# Substitutions in a minibinder against a fungal LysM protein

The target, from a LysM domain-containing protein of Pyrenophora tritici-repentis: MRTTAVLLLATLLSVTEAARRQCAPTKGRPNYGYYPLKAADNIEAVKLDFCAVGTNNIARLNPRLKYPFKAGDYLVVPCKPAKRDCRGGANGIGSYHIVEGDELNPIARDFCTTAERLVQMNPEKIKNKDFIPADVTINVPCAFH

The starting minibinder, 69 residues long: QVPEFDLTDPEDIQLFLMAFFDVLDDLYAEELESGEIDEDDLHKILEKMFDEDPEAMLEQYKEWAERKQ

This is the structural model for those sequences.
Amino acid sequence: MRTTAVLLLATLLSVTEAARRQCAPTKGRPNYGYYPLKAADNIEAVKLDFCAVGTNNIARLNPRLKYPFKAGDYLVVPCKPAKRDCRGGANGIGSYHIVEGDELNPIARDFCTTAERLVQMNPEKIKNKDFIPADVTINVPCAFH
Amino acid sequence: QVPEFDLTDPEDIQLFLMAFFDVLDDLYAEELESGEIDEDDLHKILEKMFDEDPEAMLEQYKEWAERKQ
């Protein structure tokens, strides 16, 4: 099975979507955790992956770290595990396949956006925020991929 | 009640600095709204203030907190 190993490498380059970044939760701060910044990271993608915007911006959560943040820093980030991932696309927009039992607000939270924004992005597939079709692919913010 | 912070305790320093962004939000409200400064700029301002005189920051925070009550 030597050709399988070569095929697996090619498959990783062609089919592998980057998984959502993971954080290590802290006991004293249930909505926050640590993320070790990596050399290959784009800091803006890290912010978008963890919904670290506005008053939850990484700059505010890490007031004792020196700016600019660098590889090896342990960043405090919002740490609510996203259950959903997207397939990346152009201009920071990707796709998400709606499954049975999904609701629009939980989807929006996993992609750091609002139900209203998702309706705006999907006018043909989502008629209002209170009802979404199952087994349909929608556009979502996906700039962290 | 105004929270008390012990600036010899690293955890209290962290909590204090995070709380001090509320002071900076008021002080720089117009610049933040216009986009003249951003969150990274606020971080640099906070770094400089704490490096220069952390006890003065404590006094400023207490005065700000009293005005909000």
């Amino acid at each position: 099975m030597r050709t399988t190993a070569v095929l697996l490498l090619a498959t990783l380059l062609s089919v592998t979507e980057a998984a959502r970044r993971q954080c290590a939760p802290t006991k004293g701060r249930p909505n926050y955790g640590y993320y070790p910044l990596k050399a290959a990271d784009n800091i803006e993608a890290v912010k978008l992956d963890f919904c670290a915007v506005g008053t939850n911006n990484i700059a505010r959560l890490n007031p004792r770290l020196k700016y600019p943040f660098k590889a090896g820093d342990y960043l405090v980030v919002p740490c609510k595990p996203a259950k959903r991932d997207c397939r990346g696309g152009a201009n920071g927009i990707g796709s998400y396949h709606i499954v049975e039992g999904d609701e629009l607000n939980p989807i929006a939270r996993d992609f750091c956006t609002t139900a209203e924004r998702l309706v705006q992005m999907n006018p043909e597939k989502i008629k209002n925020k209170d009802f979404i079709p199952a087994d349909v692919t929608i556009n979502v913010p996906c700039a962290f991929h | 009640q105004v929270p008390e912070f012990d600036l010899t305790d690293p955890e209290d320093i962290q909590l204090f600095l995070m709380a001090f962004f509320d002071v900076l939000d008021d002080l720089y409200a117009e610049e933040l709204e216009s986009g003249e400064i951003d969150e990274d700029d606020l971080h640099k301002i906070l770094e400089k203030m704490f490096d220069e005189d952390p006890e003065a920051m404590l006094e400023q925070y207490k005065e700000w907190a009293e005005r909000k009550q």

The site comprises the target's helical Ala59, Arg60 and Leu61 and nearby loops, chiefly Asn57 and Asn62 through Phe69. Two binder helices lie against it. All structures and binding effects here are computed, and only experiments could confirm them.

Each round is compared with the parent sequence, the best design so far. Substituted residues belong to the binder, and the residues they touch belong to the target.

## Helix 2 along the target loop

Problem: Pro10 makes a backbone hydrogen bond to Arg64, and Leu42 grazes Arg60. His43 rests on Ala59 and Phe69 and hydrogen-bonds to the Asn62 and Leu65 backbone. What do P10E, L42Q and H43L do together?

Solution: The predicted effect is strongly negative, with no reliable binding pose. Leucine cannot make histidine's hydrogen bonds, but any of the three substitutions could contribute.

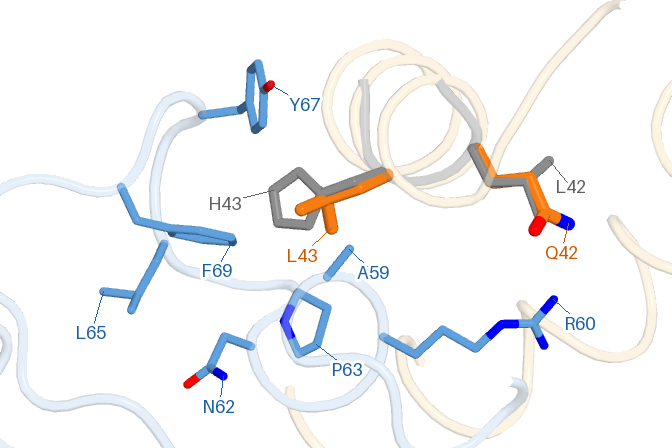
H43L and L42Q overlaid on the parent pose near Ala59, Arg60 and Phe69, with old side chains gray, new ones orange and target residues blue. These views use one predicted model apiece and draw its polar contacts as dashes; some don't hold up in repeat predictions, and the text doesn't count them.

Problem: What happens when H43M alone replaces that hydrogen-bonding histidine?

Solution: Its predicted effect is negative, and the binder's placement becomes uncertain. Methionine offers nonpolar bulk but probably cannot satisfy the loop's backbone groups.

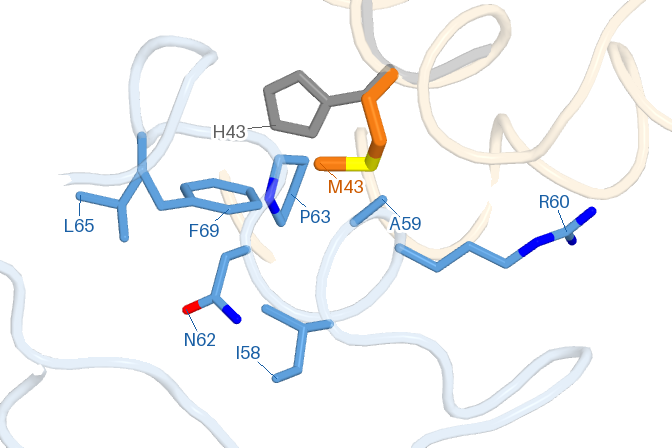
H43M overlaid on the parent pose near Ala59, Asn62, Leu65 and Phe69.

Problem: Glu39 lies against Asn57 and Arg60, forming a salt bridge with the arginine. How does E39P fare?

Solution: This round has a large negative predicted effect and yields no convincing complex. Proline has no polar group to offer Arg60 and may also distort helix 2.

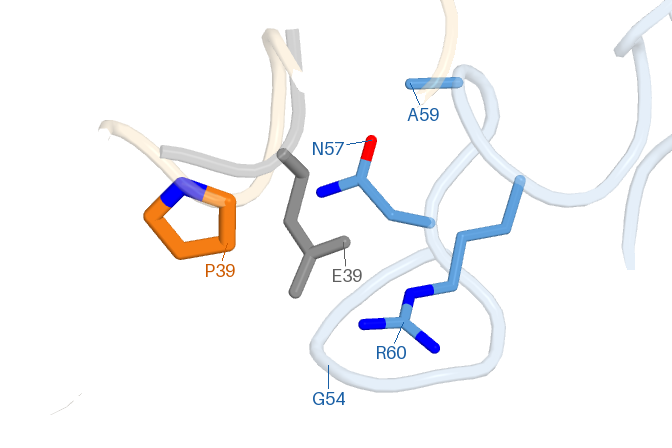
E39P overlaid on the parent pose near Asn57 and Arg60.

Problem: Asp40 touches and hydrogen-bonds to Tyr67. What follows from lengthening it with D40E?

Solution: The predicted effect is neutral, so Asp40 stays. Glutamate still touches Tyr67 but loses the hydrogen bond, and it forms a salt bridge with the target's Lys47 while approaching the target's like-charged Glu44. The binder's His43 also gains contact with Pro63. These gains and costs may cancel.

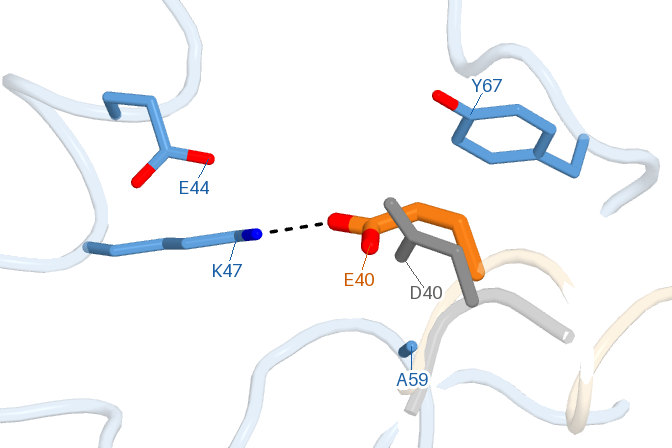
D40E with the target's Glu44, Lys47 and Tyr67.

Problem: The binder's Glu47 leans on Lys66 and hydrogen-bonds to the Tyr67 backbone. What does E47L do?

Solution: The predicted effect is negative, leaving the pose unresolved. Exposed loop backbone likely needs a hydrogen-bonding partner here, which leucine cannot be.

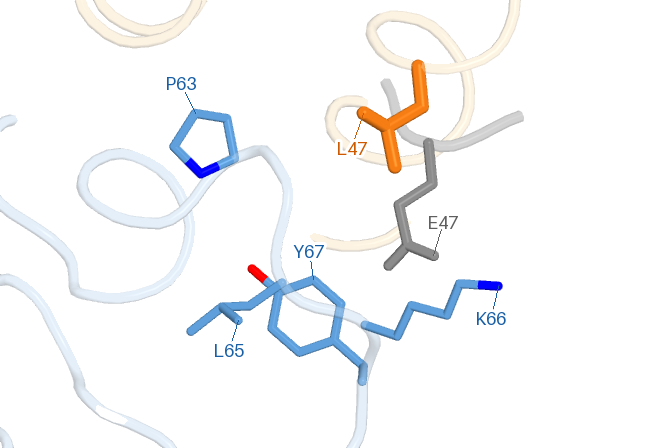
E47L with Leu65, Lys66 and Tyr67.

## Both helices around Arg60 and Pro63

Problem: Gln14 touches Pro63 and hydrogen-bonds to the Leu61 backbone, Phe21 rests on Arg60, and His43 grips the loop. How do Q14E, F21Y and H43Q fare together?

Solution: Their predicted effect is sharply negative, and no trustworthy pose emerges. Glutamine may be a poor stand-in for the histidine ring, though this round cannot separate the three substitutions.

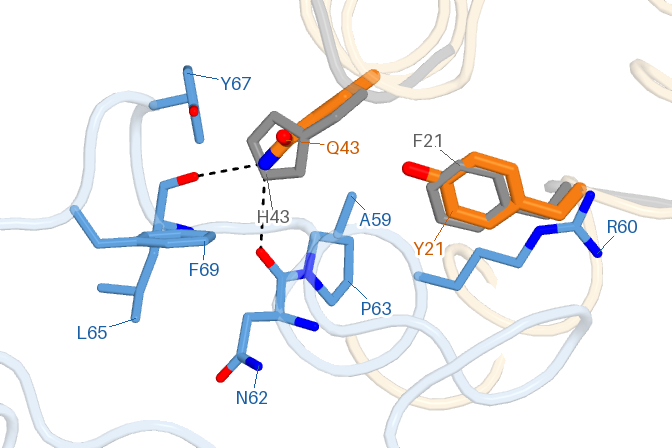
H43Q and F21Y with Arg60, Asn62, Leu65 and Phe69.

Problem: Leu15 has no lasting target contact, Asp40 bonds to Tyr67, and Glu47 meets Lys66 and the Tyr67 backbone. What comes of L15E, D40N and E47Q?

Solution: The predicted effect is positive, and all three enter the parent sequence. Glu15 still has no steady partner, Asn40 keeps the Tyr67 contacts, and Gln47 hydrogen-bonds to the Pro63 and Leu65 backbone. An amide can donate to backbone carbonyls, as a carboxylate cannot. That may explain the gain, but no substitution is tested separately.

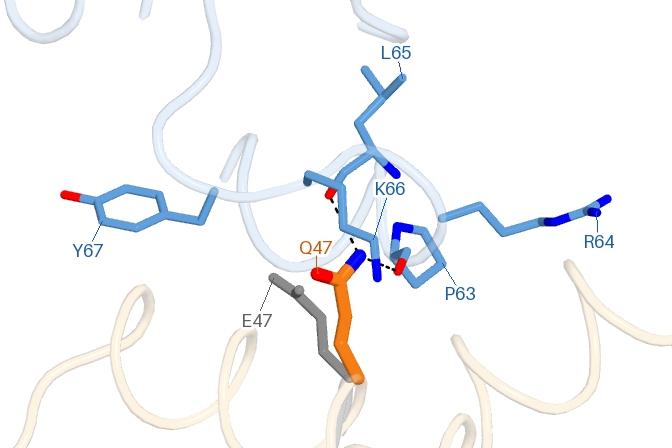
E47Q with Pro63, Leu65, Lys66 and Tyr67.

Problem: What happens when E39Q removes the charge from Glu39, a salt-bridge partner of Arg60?

Solution: The predicted effect is negligible, and Glu39 remains. Glutamine still touches Asn57 and Arg60 and hydrogen-bonds to the latter, while the binder's Asp22 picks up a salt bridge to that arginine. Together these probably compensate.

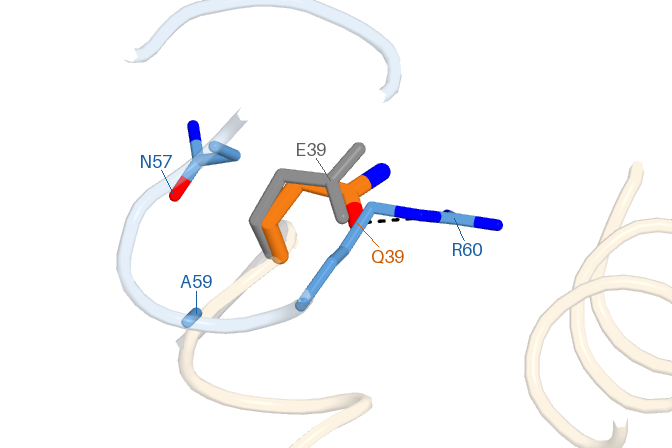
E39Q with Asn57, Ala59 and Arg60.

Problem: Leu17 sits against Pro63. What does L17K do?

Solution: A strongly negative effect is predicted, with no dependable docking. Lysine likely brings an unwelcome charge to a nonpolar contact, close to the target's positive Arg64.

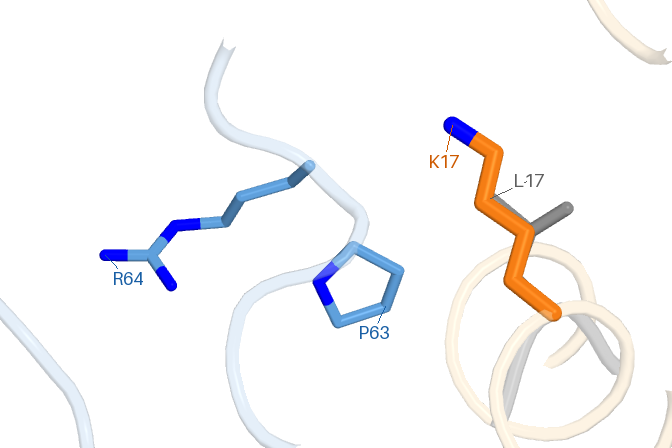
L17K with Pro63 and Arg64.

Problem: Leu17 and Leu46 both contact Pro63, and Phe21 contacts Arg60. What is the result of L17F, F21H and L46F?

Solution: The combination is strongly negative in the prediction, and the binder finds no clear position. Two new rings might crowd Pro63, or histidine might cover Arg60 poorly.

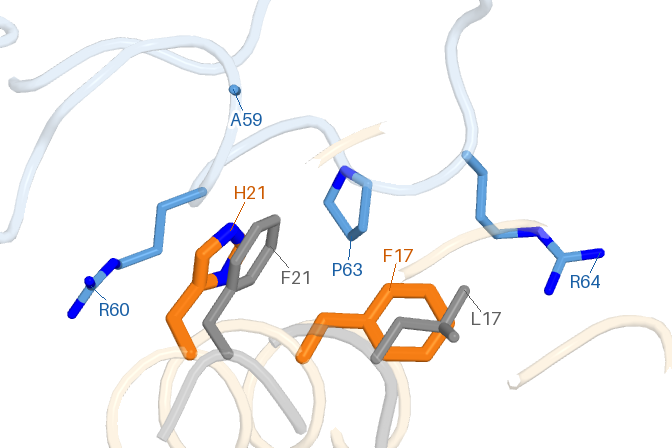
F21H and L17F with Arg60, Pro63 and Arg64.

## The Asn57 to Phe69 surface

Problem: In the current parent sequence, His43 touches Ala59, Pro63, Tyr67 and Phe69 and bonds to the Asn62 and Leu65 backbone. How does H43D fare?

Solution: The predicted effect is negative by a wide margin, and the complex is poorly defined. Aspartate probably fails to fill this largely nonpolar niche, and it cannot donate hydrogen bonds to carbonyls.

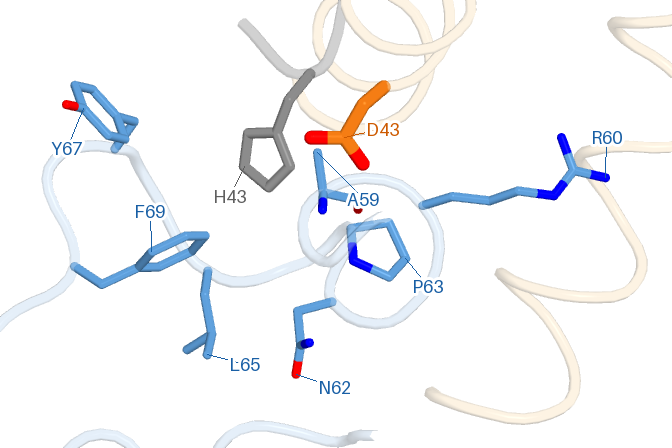
H43D with Ala59, Asn62, Pro63, Leu65, Tyr67 and Phe69.

Problem: Phe21 rests on Arg60, Glu39 pairs with it, and Leu42 brushes it. What happens when F21V, E39D and L42V shorten all three?

Solution: Here the predicted effect is strongly negative, without a credible pose. Packing around Arg60 may be lost, and valine suits helices poorly, but the individual contributions are unclear.

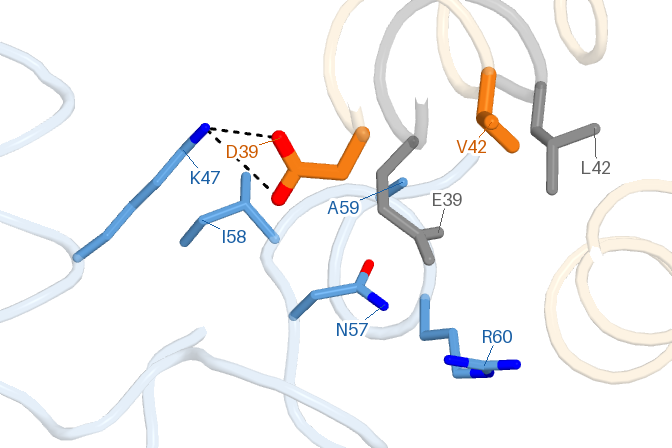
E39D and L42V with Asn57, Ala59 and Arg60.

Problem: What does E39F do to the Glu39 contacts with Asn57 and Arg60?

Solution: The prediction shows a large negative effect and no settled placement. Like proline, phenylalanine cannot hydrogen-bond to these polar neighbors, and its ring may be too bulky.

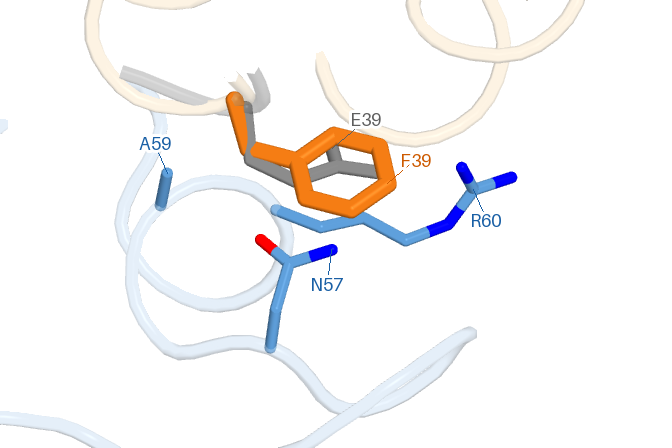
E39F with Asn57, Ala59 and Arg60.

Problem: Met18 lies on Leu61 and Pro63. What follows from M18Y?

Solution: The predicted effect is negative. Tyrosine instead touches Arg60 and hydrogen-bonds to the Thr55 backbone, while the binder's Pro10 loses its bond to Arg64. The new contacts seem not to make up for methionine's flexible fit over Leu61 and Pro63.

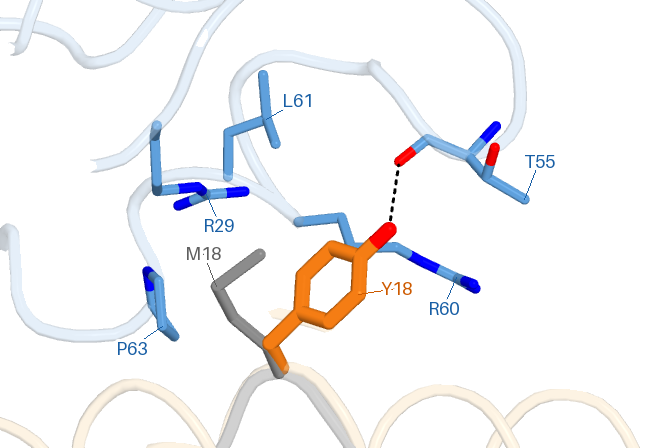
M18Y with Thr55, Arg60, Leu61 and Pro63.

Problem: His43 bonds to the loop backbone, Leu46 touches Pro63, and Asp51 forms a salt bridge with Lys66. How do H43F, L46I and D51N fare?

Solution: Together they have a strongly negative predicted effect, and the binding mode is uncertain. Phenylalanine keeps a ring but loses the hydrogen bonds, a plausible cause that the other two substitutions obscure.

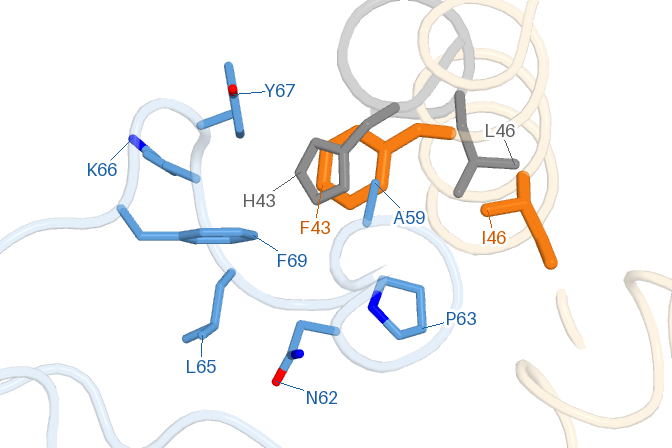
H43F and L46I with Asn62, Pro63, Leu65 and Phe69.

Problem: Glu39 still touches Asn57 and pairs with Arg60. What does E39D do on its own?

Solution: The predicted effect is positive, and Asp39 joins the parent sequence. It keeps the packing and salt bridge and adds a hydrogen bond to Asn57, so the shorter acid appears better placed to engage both. The earlier loss with F21V, E39D and L42V therefore likely involves one or both valines.

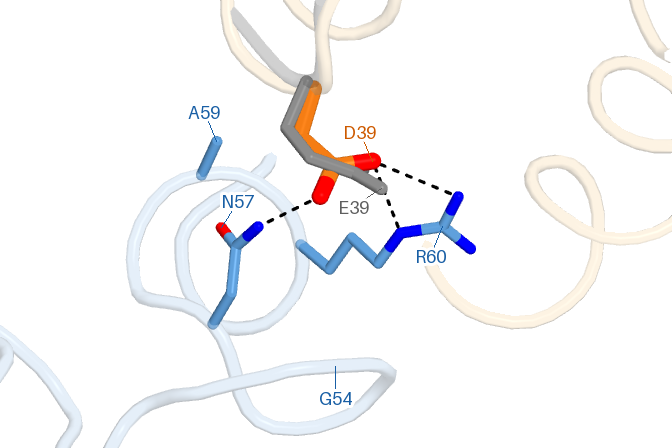
E39D with Gly54, Asn57, Ala59 and Arg60.

## Helix 1 beside Pro63 and Arg64

Problem: Gln14 hydrogen-bonds to the Leu61 backbone and touches Pro63. What comes of Q14I?

Solution: Isoleucine has a positive predicted effect and is carried forward. It only skims Pro63 and Arg64. Elsewhere on the binder, Leu17 gains contact with Arg64, Asn40 regains its hydrogen bond to Tyr67, and Pro10 loses its bond to Arg64. The light contacts of Ile14 do not explain the gain, though the binder may settle slightly differently.

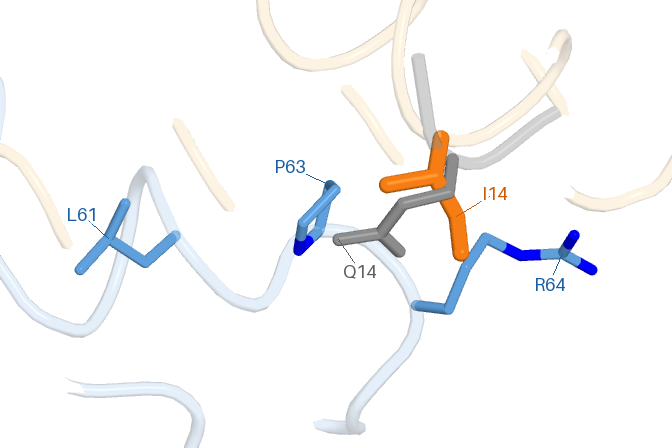
Q14I with Leu61, Pro63 and Arg64.

Problem: With Ile14 lightly touching Pro63 and Arg64, what does I14K do?

Solution: The predicted effect is steeply negative. Lysine lands near the target's positive Arg29. The binder's His43 trades its backbone hydrogen bond to Ala59 for one to Asn62 and loses contact with Pro63. Charge repulsion probably unsettles the interface.

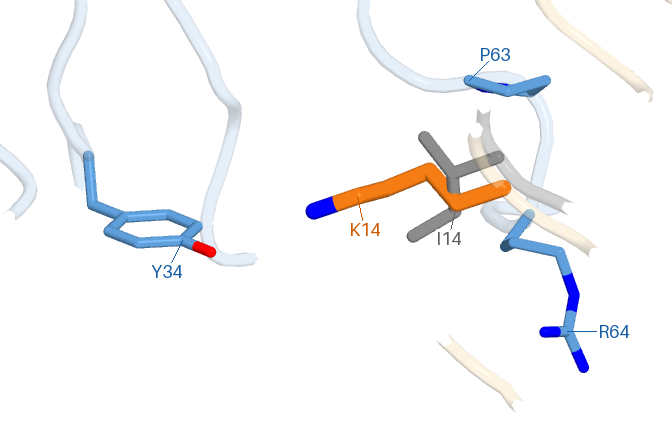
I14K with Tyr34, Pro63 and Arg64.

Problem: Ile14 skims the loop, Phe21 rests on Arg60, and Asp25 forms a salt bridge with that arginine. What happens with I14Y, F21E and D25N?

Solution: A large negative effect is predicted, and no pose is well supported. Arg60 loses both an aromatic neighbor and an established charge partner, and tyrosine may crowd the loop. Any of these could be responsible.

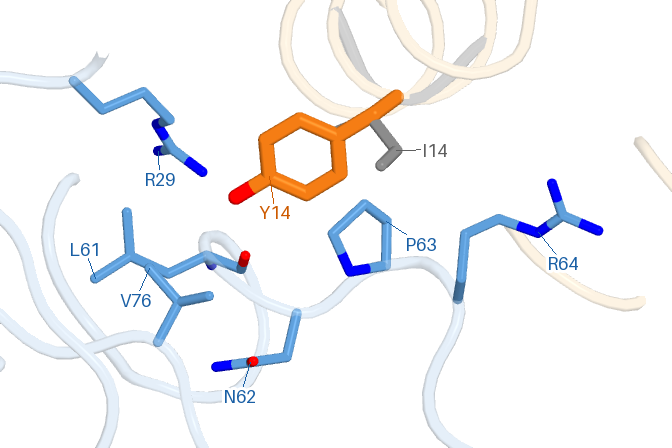
I14Y overlaid on the parent pose near Arg29, Leu61, Pro63 and Arg64.

## The whole interface

The best design carries Q14I, L15E, E39D, D40N and E47Q: QVPEFDLTDPEDIIEFLMAFFDVLDDLYAEELESGEIDDNDLHKILQKMFDEDPEAMLEQYKEWAERKQ

Its predicted binding is far better than that of the starting design, and its interface is modelled with confidence.

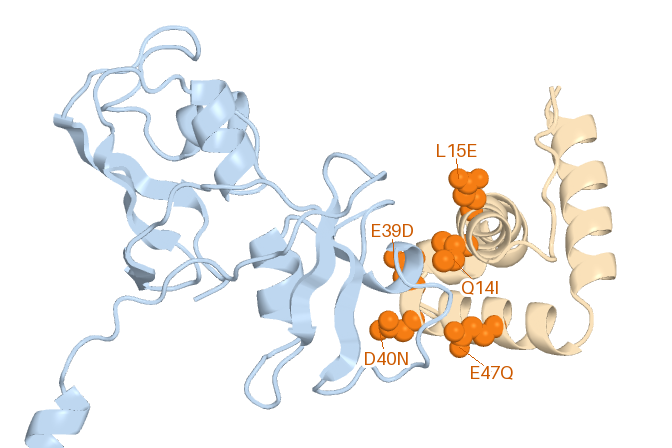
The final complex, with the target pale blue, the binder pale orange and side chains that differ from the start as orange spheres.

The predictions favor histidine at binder position 43, where it packs against Ala59, Pro63 and Phe69 and hydrogen-bonds to the Ala59 and Leu65 backbone. Around Arg60 they favor a short acid at 39 that also reaches Asn57. Phe21 and Asp25 complete that patch, though neither is tested alone.

Along Leu61, Pro63 and Arg64, the favored surface is nonpolar, made of the binder's Ile13, Ile14, Leu17 and Met18. Further along the loop, the binder's Asn40 and Lys44 meet Tyr67 while Gln47 bonds to the backbone. The evidence for the two amides comes from one combined round.

The predictions argue against replacing His43, and against lysine at 14 or 17 near the target's arginines. They also disfavor tyrosine at 18 and side chains that cannot hydrogen-bond at 39 or 47.